# Changing a nanobody's interface with a DUF1273 family protein

The surface this nanobody covers is made of short stretches of helix and the loops beside them, with exposed aromatic side chains, a pair of glycines and several arginines. It belongs to a DUF1273 family protein from Candidatus Faecivivens, and the sequence used may be one domain of it.

Target: MPAPFDQSRKARSACFTGHRPRMLTNCRLDDLRLDLHIAIQEAVDAGYQYFYCGMAMGSDIIAGELVLALREQFPEIKLICVAPFDAQTDGWPEEWRQRYYRLRDAADEKVSLMPVRFSEGYLVRNRYMVDHSSLLIGVYNGTPWGGTAYTVRYARSQGLKIRLITPAAYRK

Starting nanobody (VHH): QVQLQESGGGLVQAGGSLRLSCAASGNTVSPDIMGWYRQAPGKEREFVAGIDPLGAFYADSVKGRFTISRDNAKNTVYLQMNSLKPEDTAVYYCAAYLFSDDRPYWGQGTQVTVSS

Computed backbone of the complex, before any changes:
């Protein structure tokens, strides 16, 4: 079971949301990594220690990999991987499956909300991460539609600080 | 996987009202988000209204005139369109989104024509 909610921990916790590969096809991934690195470093400098990652393909996995890289320099920061259920990677390309499991295995904490797939799984997972955090770092193109848009709206409704990264392909 | 069928389009005079319906079928999982886009001739498809677990959200151009609602038991979303203007003339497309699939599903569209 996940650890009990801790309000002092919440104040030093950030979570990620962001677009999956389909929405990133026109983006330079090196630019995205740089932008995420800057945002994560800002959070570390501001005292954030716990980084919640949903491990979705694309932005989530990239952000988690950056947290692991920064953990080498800042051993006090922790990666918390949250899956909706054990079978999250069913049907994924092999490259993304390998990155997922490497990330999960290196994480400081692992949470799987249910042992089997259930219809509300992704919604519950996203709310769990937001509910345990005070900062949302999101890779988001501004579209009102989709899972990333929903998570940003939920985080705002819960009073989180919001740090958005607009992928270079979508900047005006 | 998810099939969407729109109904309720038609011809109406400016200032009038229409109610669109969209029923989702084709699997046992209800869509997480349902909503409406529209496309006028020669323009790109644009967002109109959506409804997700937090509630309804709207494009600025339709706020106060359009209301979206959802009947989860029927997997049906409704768009009540009031105070219609000629610029609302478009093909209205129902849309659905499942967090698991991370892609939109589209209906075939229903024509709404607002005459002056």
């Amino acid at each position: 079971m996940p650890a009990p909610f801790d309000q002092s921990r919440k104040a030093r916790s950030a979570c990620f949301t962001g677009h999956r590969p389909r929405m990133l096809t026109n983006c330079r991934l090196d630019d995205l990594r740089l932008d995420l690195h800057i945002a994560i470093q800002e959070a570390v400098d501001a005292g954030y220690q716990y980084f919640y990652c949903g491990m979705a393909m694309g932005s989530d996995i990239i952000a988690g990999e950056l947290v692991l890289a920064l953990r080498e320099q800042f051993p006090e920061i922790k990666l918390i991987c949250v899956a909706p259920f054990d079978a999250q990677t069913d049907g994924w390309p092999e490259e993304w499956r390998q990155r997922y499991y490497r990330l999960r295995d290196a994480a400081d904490e692992k949470v799987s909300l249910m042992p089997v797939r259930f219809s509300e799984g992704y919604l519950v997972r996203n709310r769990y991460m937001v509910d345990h955090s005070s900062l949302l770092i999101g890779v988001y193109n501004g579209t009102p539609w989709g899972g990333t848009a929903y998570t940003v709206r939920y985080a705002r409704s819960q009073g989180l600080k919001i740090r958005l990264i607009t992928p270079a392909a979508y900047r005006k | 996987q998810v099939q969407l069928q729109e109904s309720g389009g038609g011809l109406v005079q400016a200032g009038g009202s229409l109610r669109l319906s969209c029923a989702a079928s084709g699997n046992t999982v209800s869509p997480d988000i349902m909503g409406w886009y529209r496309q006028a001739p020669g323009k790109e498809r644009e967002f109109v209204a959506g409804i997700d677990p937090l509630g309804a959200f709207y494009a600025d151009s339709v706020k106060g005139r359009f209301t979206i609602s959802r009947d989860n038991a029927k997997n049906t979303v409704y768009l009540q369109m009031n105070s219609l203007k000629p610029e609302d003339t478009a093909v209205y497309y129902c849309a659905a989104y499942l967090f698991s699939d991370d892609r939109p599903y589209w209906g075939q569209g229903t024509q709404v024509t607002v005459s002056s």

Numbering runs sequentially along each chain and follows no antibody scheme. All structures and outcomes here come from computation, not from experiment. Each step modifies the template, meaning the best design up to that point, and is compared with it.

## Step 1: D52L

The binder's Asp52, in CDR2, rests against the target's Tyr150 and forms a salt bridge with Arg153. With leucine there, predicted affinity decreases sharply, and the template stays.

The variant cannot be placed reliably on the target, so there are no new contacts to read. Leucine is close to aspartate in shape but uncharged, which suggests that the pairing with Arg153 matters.

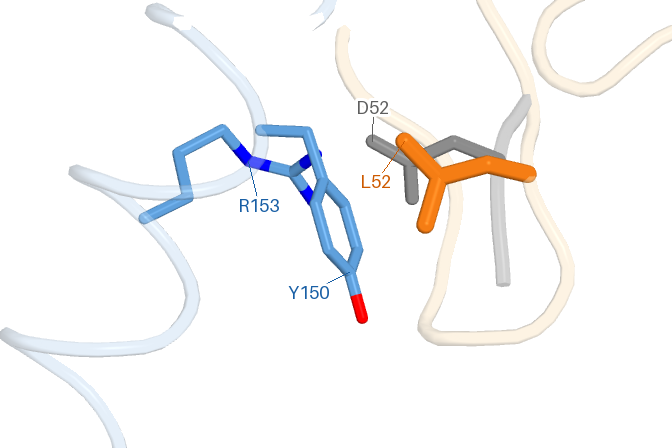
D52L beside the target's Tyr150 and Arg153, with the variant laid onto the earlier pose, the old side chain gray, the new one orange and target residues blue. Each close-up shows one of several predicted models, with close polar atoms joined by dashes; the text goes by what most predictions agree on, which may be fewer bonds.

## Step 2: D52M

The same Asp52, next to the target's Tyr150 and Arg153, now becomes methionine. This variant is predicted to bind far worse and is dropped.

Again no trustworthy pose emerges. A flexible side chain can often adapt to a tight space, so the missing charge looks a likelier cause than leucine's particular shape.

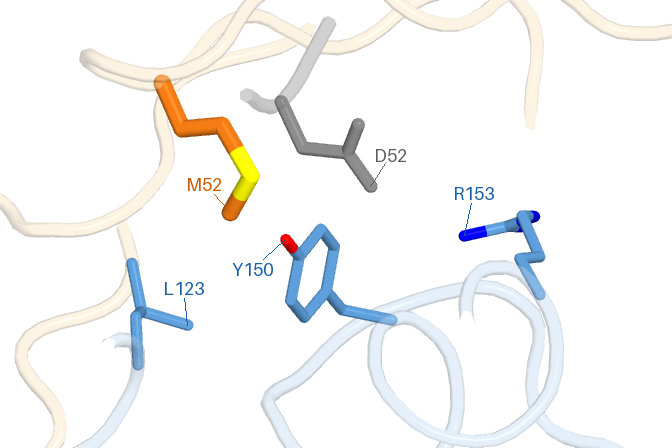
D52M with the target's Leu123, Tyr150 and Arg153.

## Step 3: Y97W

In CDR3, the binder's Tyr97 lies along the target's Trp145, Gly146 and Gly147 and hydrogen-bonds to the Gly147 backbone. Swapping it for tryptophan is expected to hurt, so tyrosine stays.

Trp97 still meets Trp145 and Gly146 but loses Gly147 altogether. Glycines leave their backbone accessible, and tyrosine's ring and hydroxyl probably fit that stretch better than the broader indole.

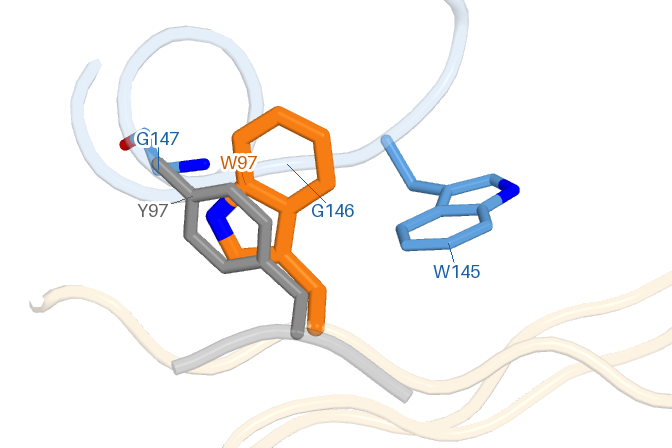
Y97W with the target's Trp145, Gly146 and Gly147.

## Step 4: P104D

The binder's Pro104, in CDR3, only grazes the target's Arg22 and Trp145. Aspartate here is predicted to be highly advantageous, and the variant becomes the template.

Asp104 hydrogen-bonds to Trp145, and the binder's Asp102 gains a salt bridge with Arg22, although Tyr97 loses its hydrogen bond to Gly147. A carboxylate can accept a bond from the indole NH, which proline's side chain cannot, and extra negative charge plausibly suits the nearby arginine.

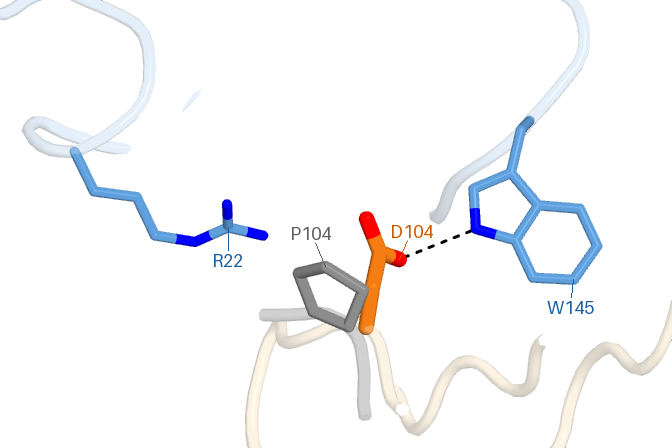
P104D with the target's Arg22 and Trp145.

## Step 5: L54Y and A95L

The binder's Leu54, in CDR2, touches the target's Tyr150, Arg153 and Tyr154, while Ala95, in CDR3, sits against Trp145. With both enlarged, predicted affinity decreases, and neither change is kept.

Tyr54 reaches Arg127 and hydrogen-bonds to it, keeping Tyr150 and Tyr154 but leaving Arg153. Leu95 still touches Trp145, and the binder's Tyr97 comes away from Gly146. Crowding around Trp145 is one possible cause, but the two changes cannot be judged separately.

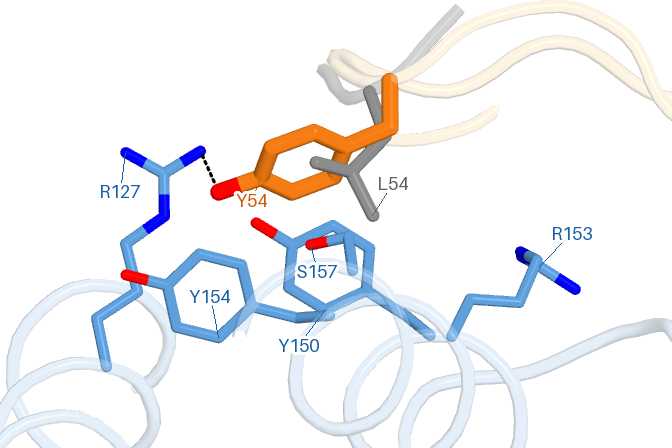
L54Y with the target's Arg127, Tyr150, Arg153, Tyr154 and Ser157.

## Step 6: F99M

The binder's Phe99, in CDR3, nestles among the target's Tyr122, Leu123, Gly147 and Tyr150. The methionine version is predicted to bind better and takes over as the template.

Met99 gives up Tyr150, keeps the other neighbors and adds a backbone hydrogen bond to Arg20. Elsewhere in the binder, Asp32 meets Leu123 and Asp104 forms a salt bridge with Arg22, while Asp102 loses its bridge to Arg20. A slimmer, flexible side chain may let the loop settle more comfortably while still filling this hydrophobic spot.

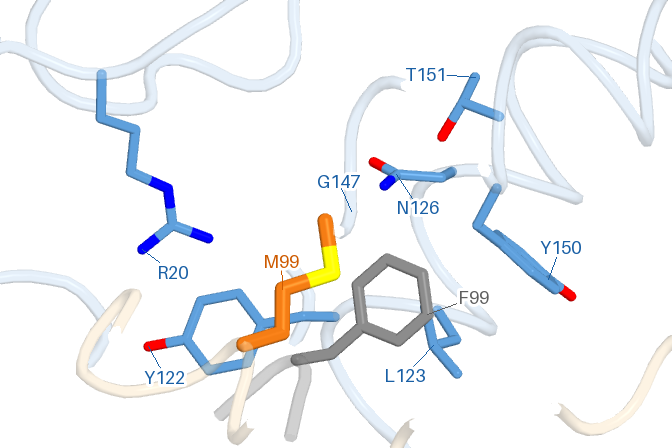
F99M with the target's Arg20, Tyr122, Leu123, Asn126, Gly147, Tyr150 and Thr151.

## Step 7: L98S and M99F

The binder's Leu98, in CDR3, has no lasting contact with the target, whereas Met99 touches Tyr122, Leu123 and Gly147 and bonds to Arg20 through its backbone. Combining serine at 98 with a return to phenylalanine is expected to hurt, and the template is unchanged.

Ser98 makes no steady contact either. Phe99 regains Tyr150 and Asp102 its bridge to Arg20, but the backbone bond from position 99 and the Asp104 bridge to Arg22 disappear. The binder's Asp32 also leaves Leu123, and Ser100 leaves Tyr122. This largely reverses step 6 and fits a preference for methionine, though serine may contribute.

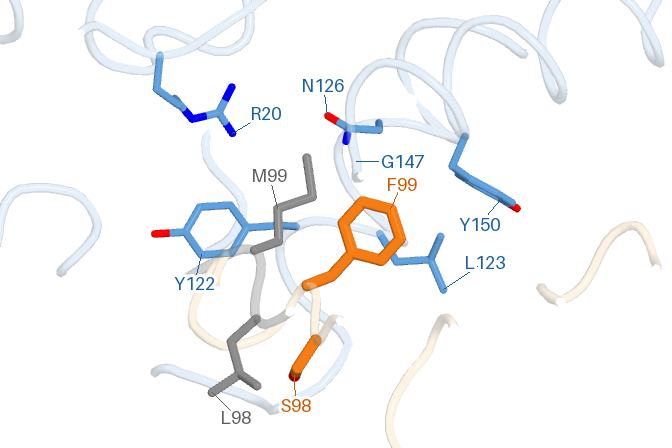
M99F and L98S with the target's Arg20, Tyr122, Leu123, Asn126, Gly147 and Tyr150.

## Step 8: G35K and F57L

Gly35, in the binder's CDR1, just brushes the target's Trp145, and Phe57, in CDR2, leans on Pro144 and Arg153. Together, lysine and leucine are predicted to be severely damaging, and both are discarded.

No dependable pose is found. Lysine may have no room beside Trp145, and leucine lacks the flat ring that suits proline and arginine neighbors. Either change, or both, could be responsible.

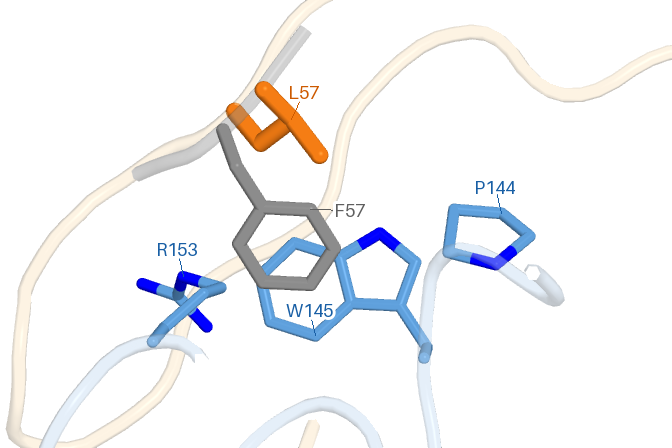
F57L with the target's Pro144, Trp145 and Arg153.

## Step 9: D52I

Isoleucine now replaces the binder's Asp52, the partner of the target's Tyr150 and Arg153. Predicted affinity decreases steeply, so aspartate remains.

The modelled placement is once more unreliable. Leucine, methionine and isoleucine differ in shape yet fare alike, pointing to their shared inability to pair with Arg153.

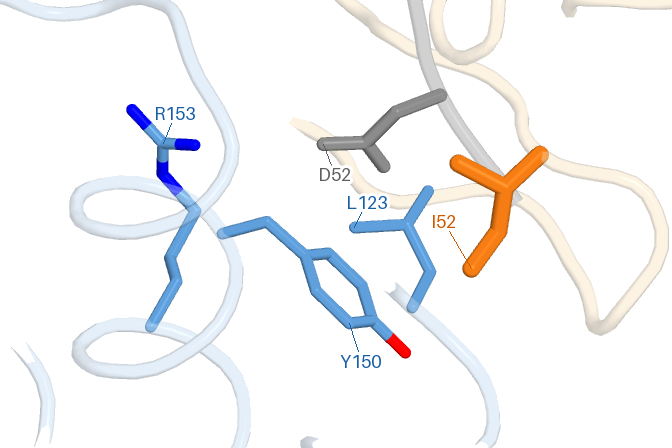
D52I with the target's Leu123, Tyr150 and Arg153.

## Step 10: L98Y and R103S

Neither Leu98 nor Arg103, both in the binder's CDR3, holds a steady contact with the target. Changing them to tyrosine and serine is expected to help, and both enter the template.

The new side chains make no steady contact themselves. However, the binder's Tyr97 recovers its hydrogen bond to the Gly147 backbone, and Ser100 gains a backbone bond to Arg20. The effect seems indirect, perhaps through loop shape or through removing positive charge near an arginine-rich surface. Neither change can be credited alone.

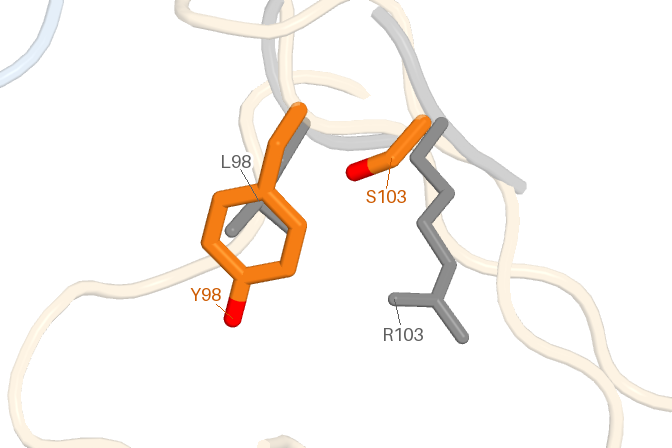
L98Y and R103S, with no target residue close enough to be drawn.

## Step 11: M34W

The binder's Met34, in CDR1, makes only glancing contact with the target's Trp145. With tryptophan in its place, the design is predicted to bind worse and is set aside.

Trp34 is just as marginal a contact. The binder's Pro53 picks up Tyr150 and Asp104 rests against Trp145, but Phe47 loses Trp145 and Met99 loses Gly147. This position usually points into a nanobody's core, so extra bulk may displace its neighbors.

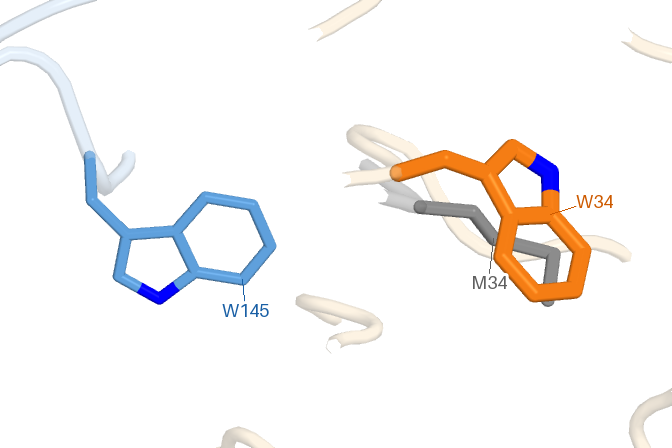
M34W with the target's Trp145.

## Step 12: D32I

Asp32, in the binder's CDR1, lies against the target's Leu123. Isoleucine is predicted to be damaging here, so the template keeps aspartate.

Ile32 touches both Leu123 and Tyr150, but the binder's Pro53 loses Leu123, and Met99 loses Gly147 and its backbone bond to Arg20. The added hydrophobic contact apparently comes at the expense of residues already well placed.

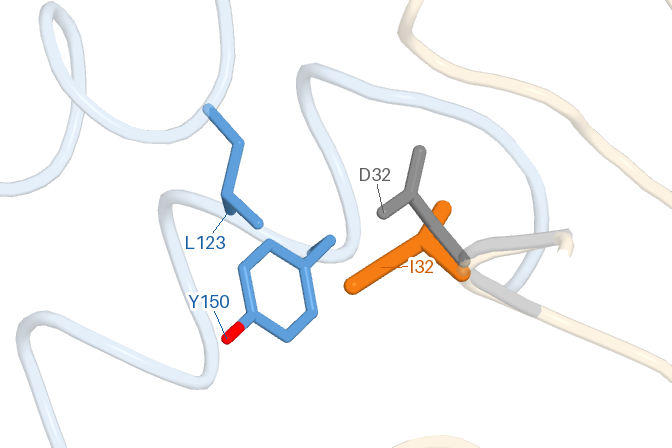
D32I with the target's Leu123 and Tyr150, the old binder laid onto the new pose.

## Step 13: D104L

The binder's Asp104 has a salt bridge to the target's Arg22 and a hydrogen bond to Trp145. Leucine is expected to hurt badly and is not carried forward.

Leu104 touches Trp145 but can make neither polar interaction. The binder's Tyr97 also detaches from Gly147 and Asp32 from Leu123, while Pro53 picks up Glu120. Since aspartate outdoes both proline and leucine, the carboxylate itself is probably what counts.

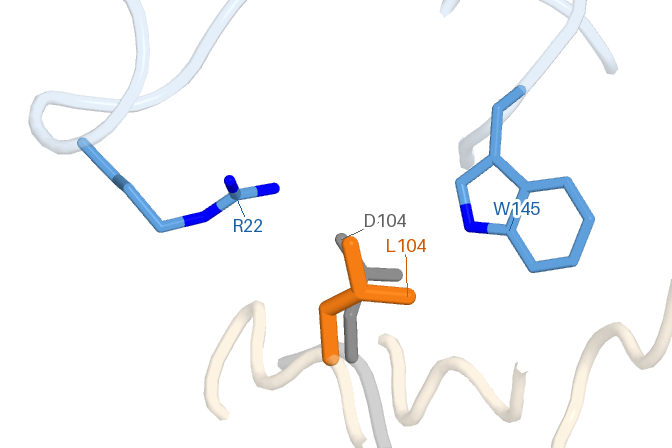
D104L with the target's Arg22 and Trp145.

## Step 14: D102P

In CDR3, the binder's Asp102 touches the target's Arg20 and holds Arg22 through a salt bridge and a backbone hydrogen bond. Proline lowers the predicted affinity, and the template stands.

Pro102 retains only the backbone bond. The binder's Met99 and Ser100 lose their backbone bonds to Arg20 and Asp32 leaves Leu123, though Pro53 and Met99 gain Tyr150. Both the lost charge and proline's constraint on the loop could be involved.

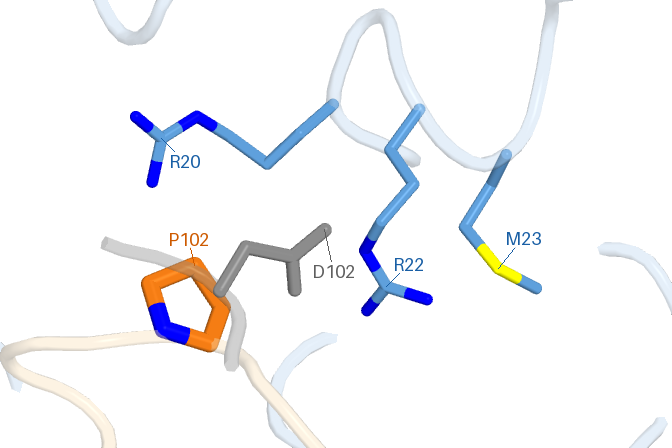
D102P with the target's Arg20, Arg22 and Met23.

## Step 15: G35F and Y97N

The binder's Gly35 skims the target's Trp145, while Tyr97 spans Trp145 to Gly147 and bonds to the Gly147 backbone. With phenylalanine and asparagine respectively, the design is predicted to bind much worse, and the pair is rejected.

Both new residues touch Trp145, but Asn97 reaches neither glycine. The binder's Ile33 and Tyr37 lose Trp145 and Asp32 loses Leu123, while Pro53 and Met99 gain Tyr150. Phe35 may intrude on the space for Trp145 and Asn97 may be too short, but their effects are not separated.

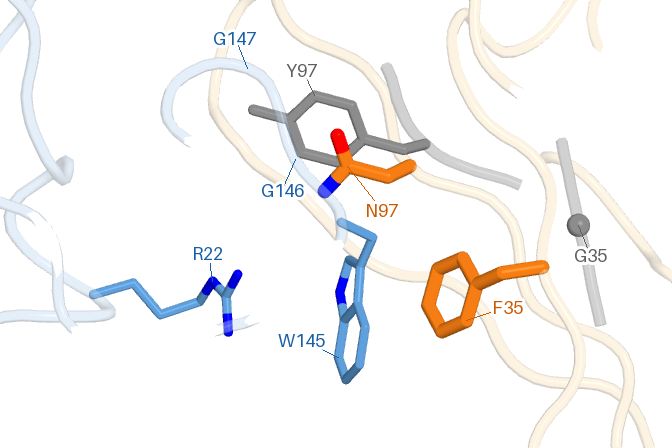
Y97N and G35F with the target's Arg22, Trp145, Gly146 and Gly147.

## What the predictions favor

The best design is the template from step 10, carrying L98Y, F99M, R103S and P104D. It is predicted to bind far better than the start, with a confidently modelled interface.

Final nanobody: QVQLQESGGGLVQAGGSLRLSCAASGNTVSPDIMGWYRQAPGKEREFVAGIDPLGAFYADSVKGRFTISRDNAKNTVYLQMNSLKPEDTAVYYCAAYYMSDDSDYWGQGTQVTVSS

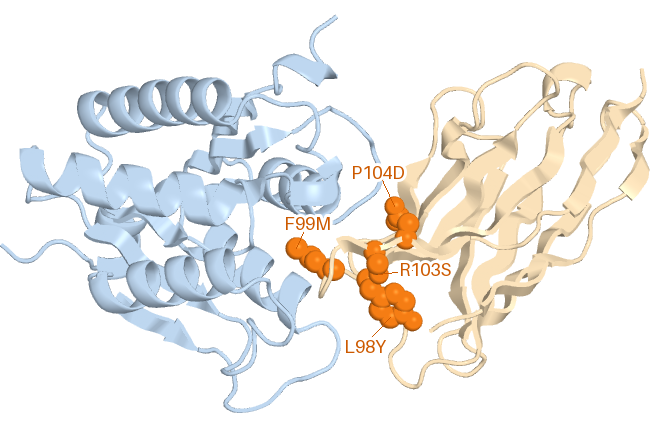
The whole final complex, with the target pale blue, the binder pale orange and side chains that differ from the start as orange spheres.

The target's Trp145 is central, surrounded by the binder's Ile33, Tyr37, Phe47, Ala95 and Tyr97. The predictions favor tyrosine at 97, reaching the Gly147 backbone. Small residues at 35 and 95 look safest, although they were only enlarged alongside other changes.

The target's arginines call for aspartates on the binder: at 52 for Arg153, and at 102 and 104 for Arg22, with Asp104 also bonding to Trp145. Methionine is preferred to phenylalanine at 99, beside the target's Tyr122 and Leu123, and the Tyr98 and Ser103 pair seems to support CDR3 indirectly. In CDR2, Leu54 and Phe57 supply nonpolar contact with the target's Tyr150, Tyr154 and Pro144.

The predictions argue against hydrophobic replacements for the binder's aspartates at 32, 52, 102 and 104, and against tryptophan at 34 or 97. A new contact is worth little here if it displaces those around Arg20, Trp145 and Gly147 on the target.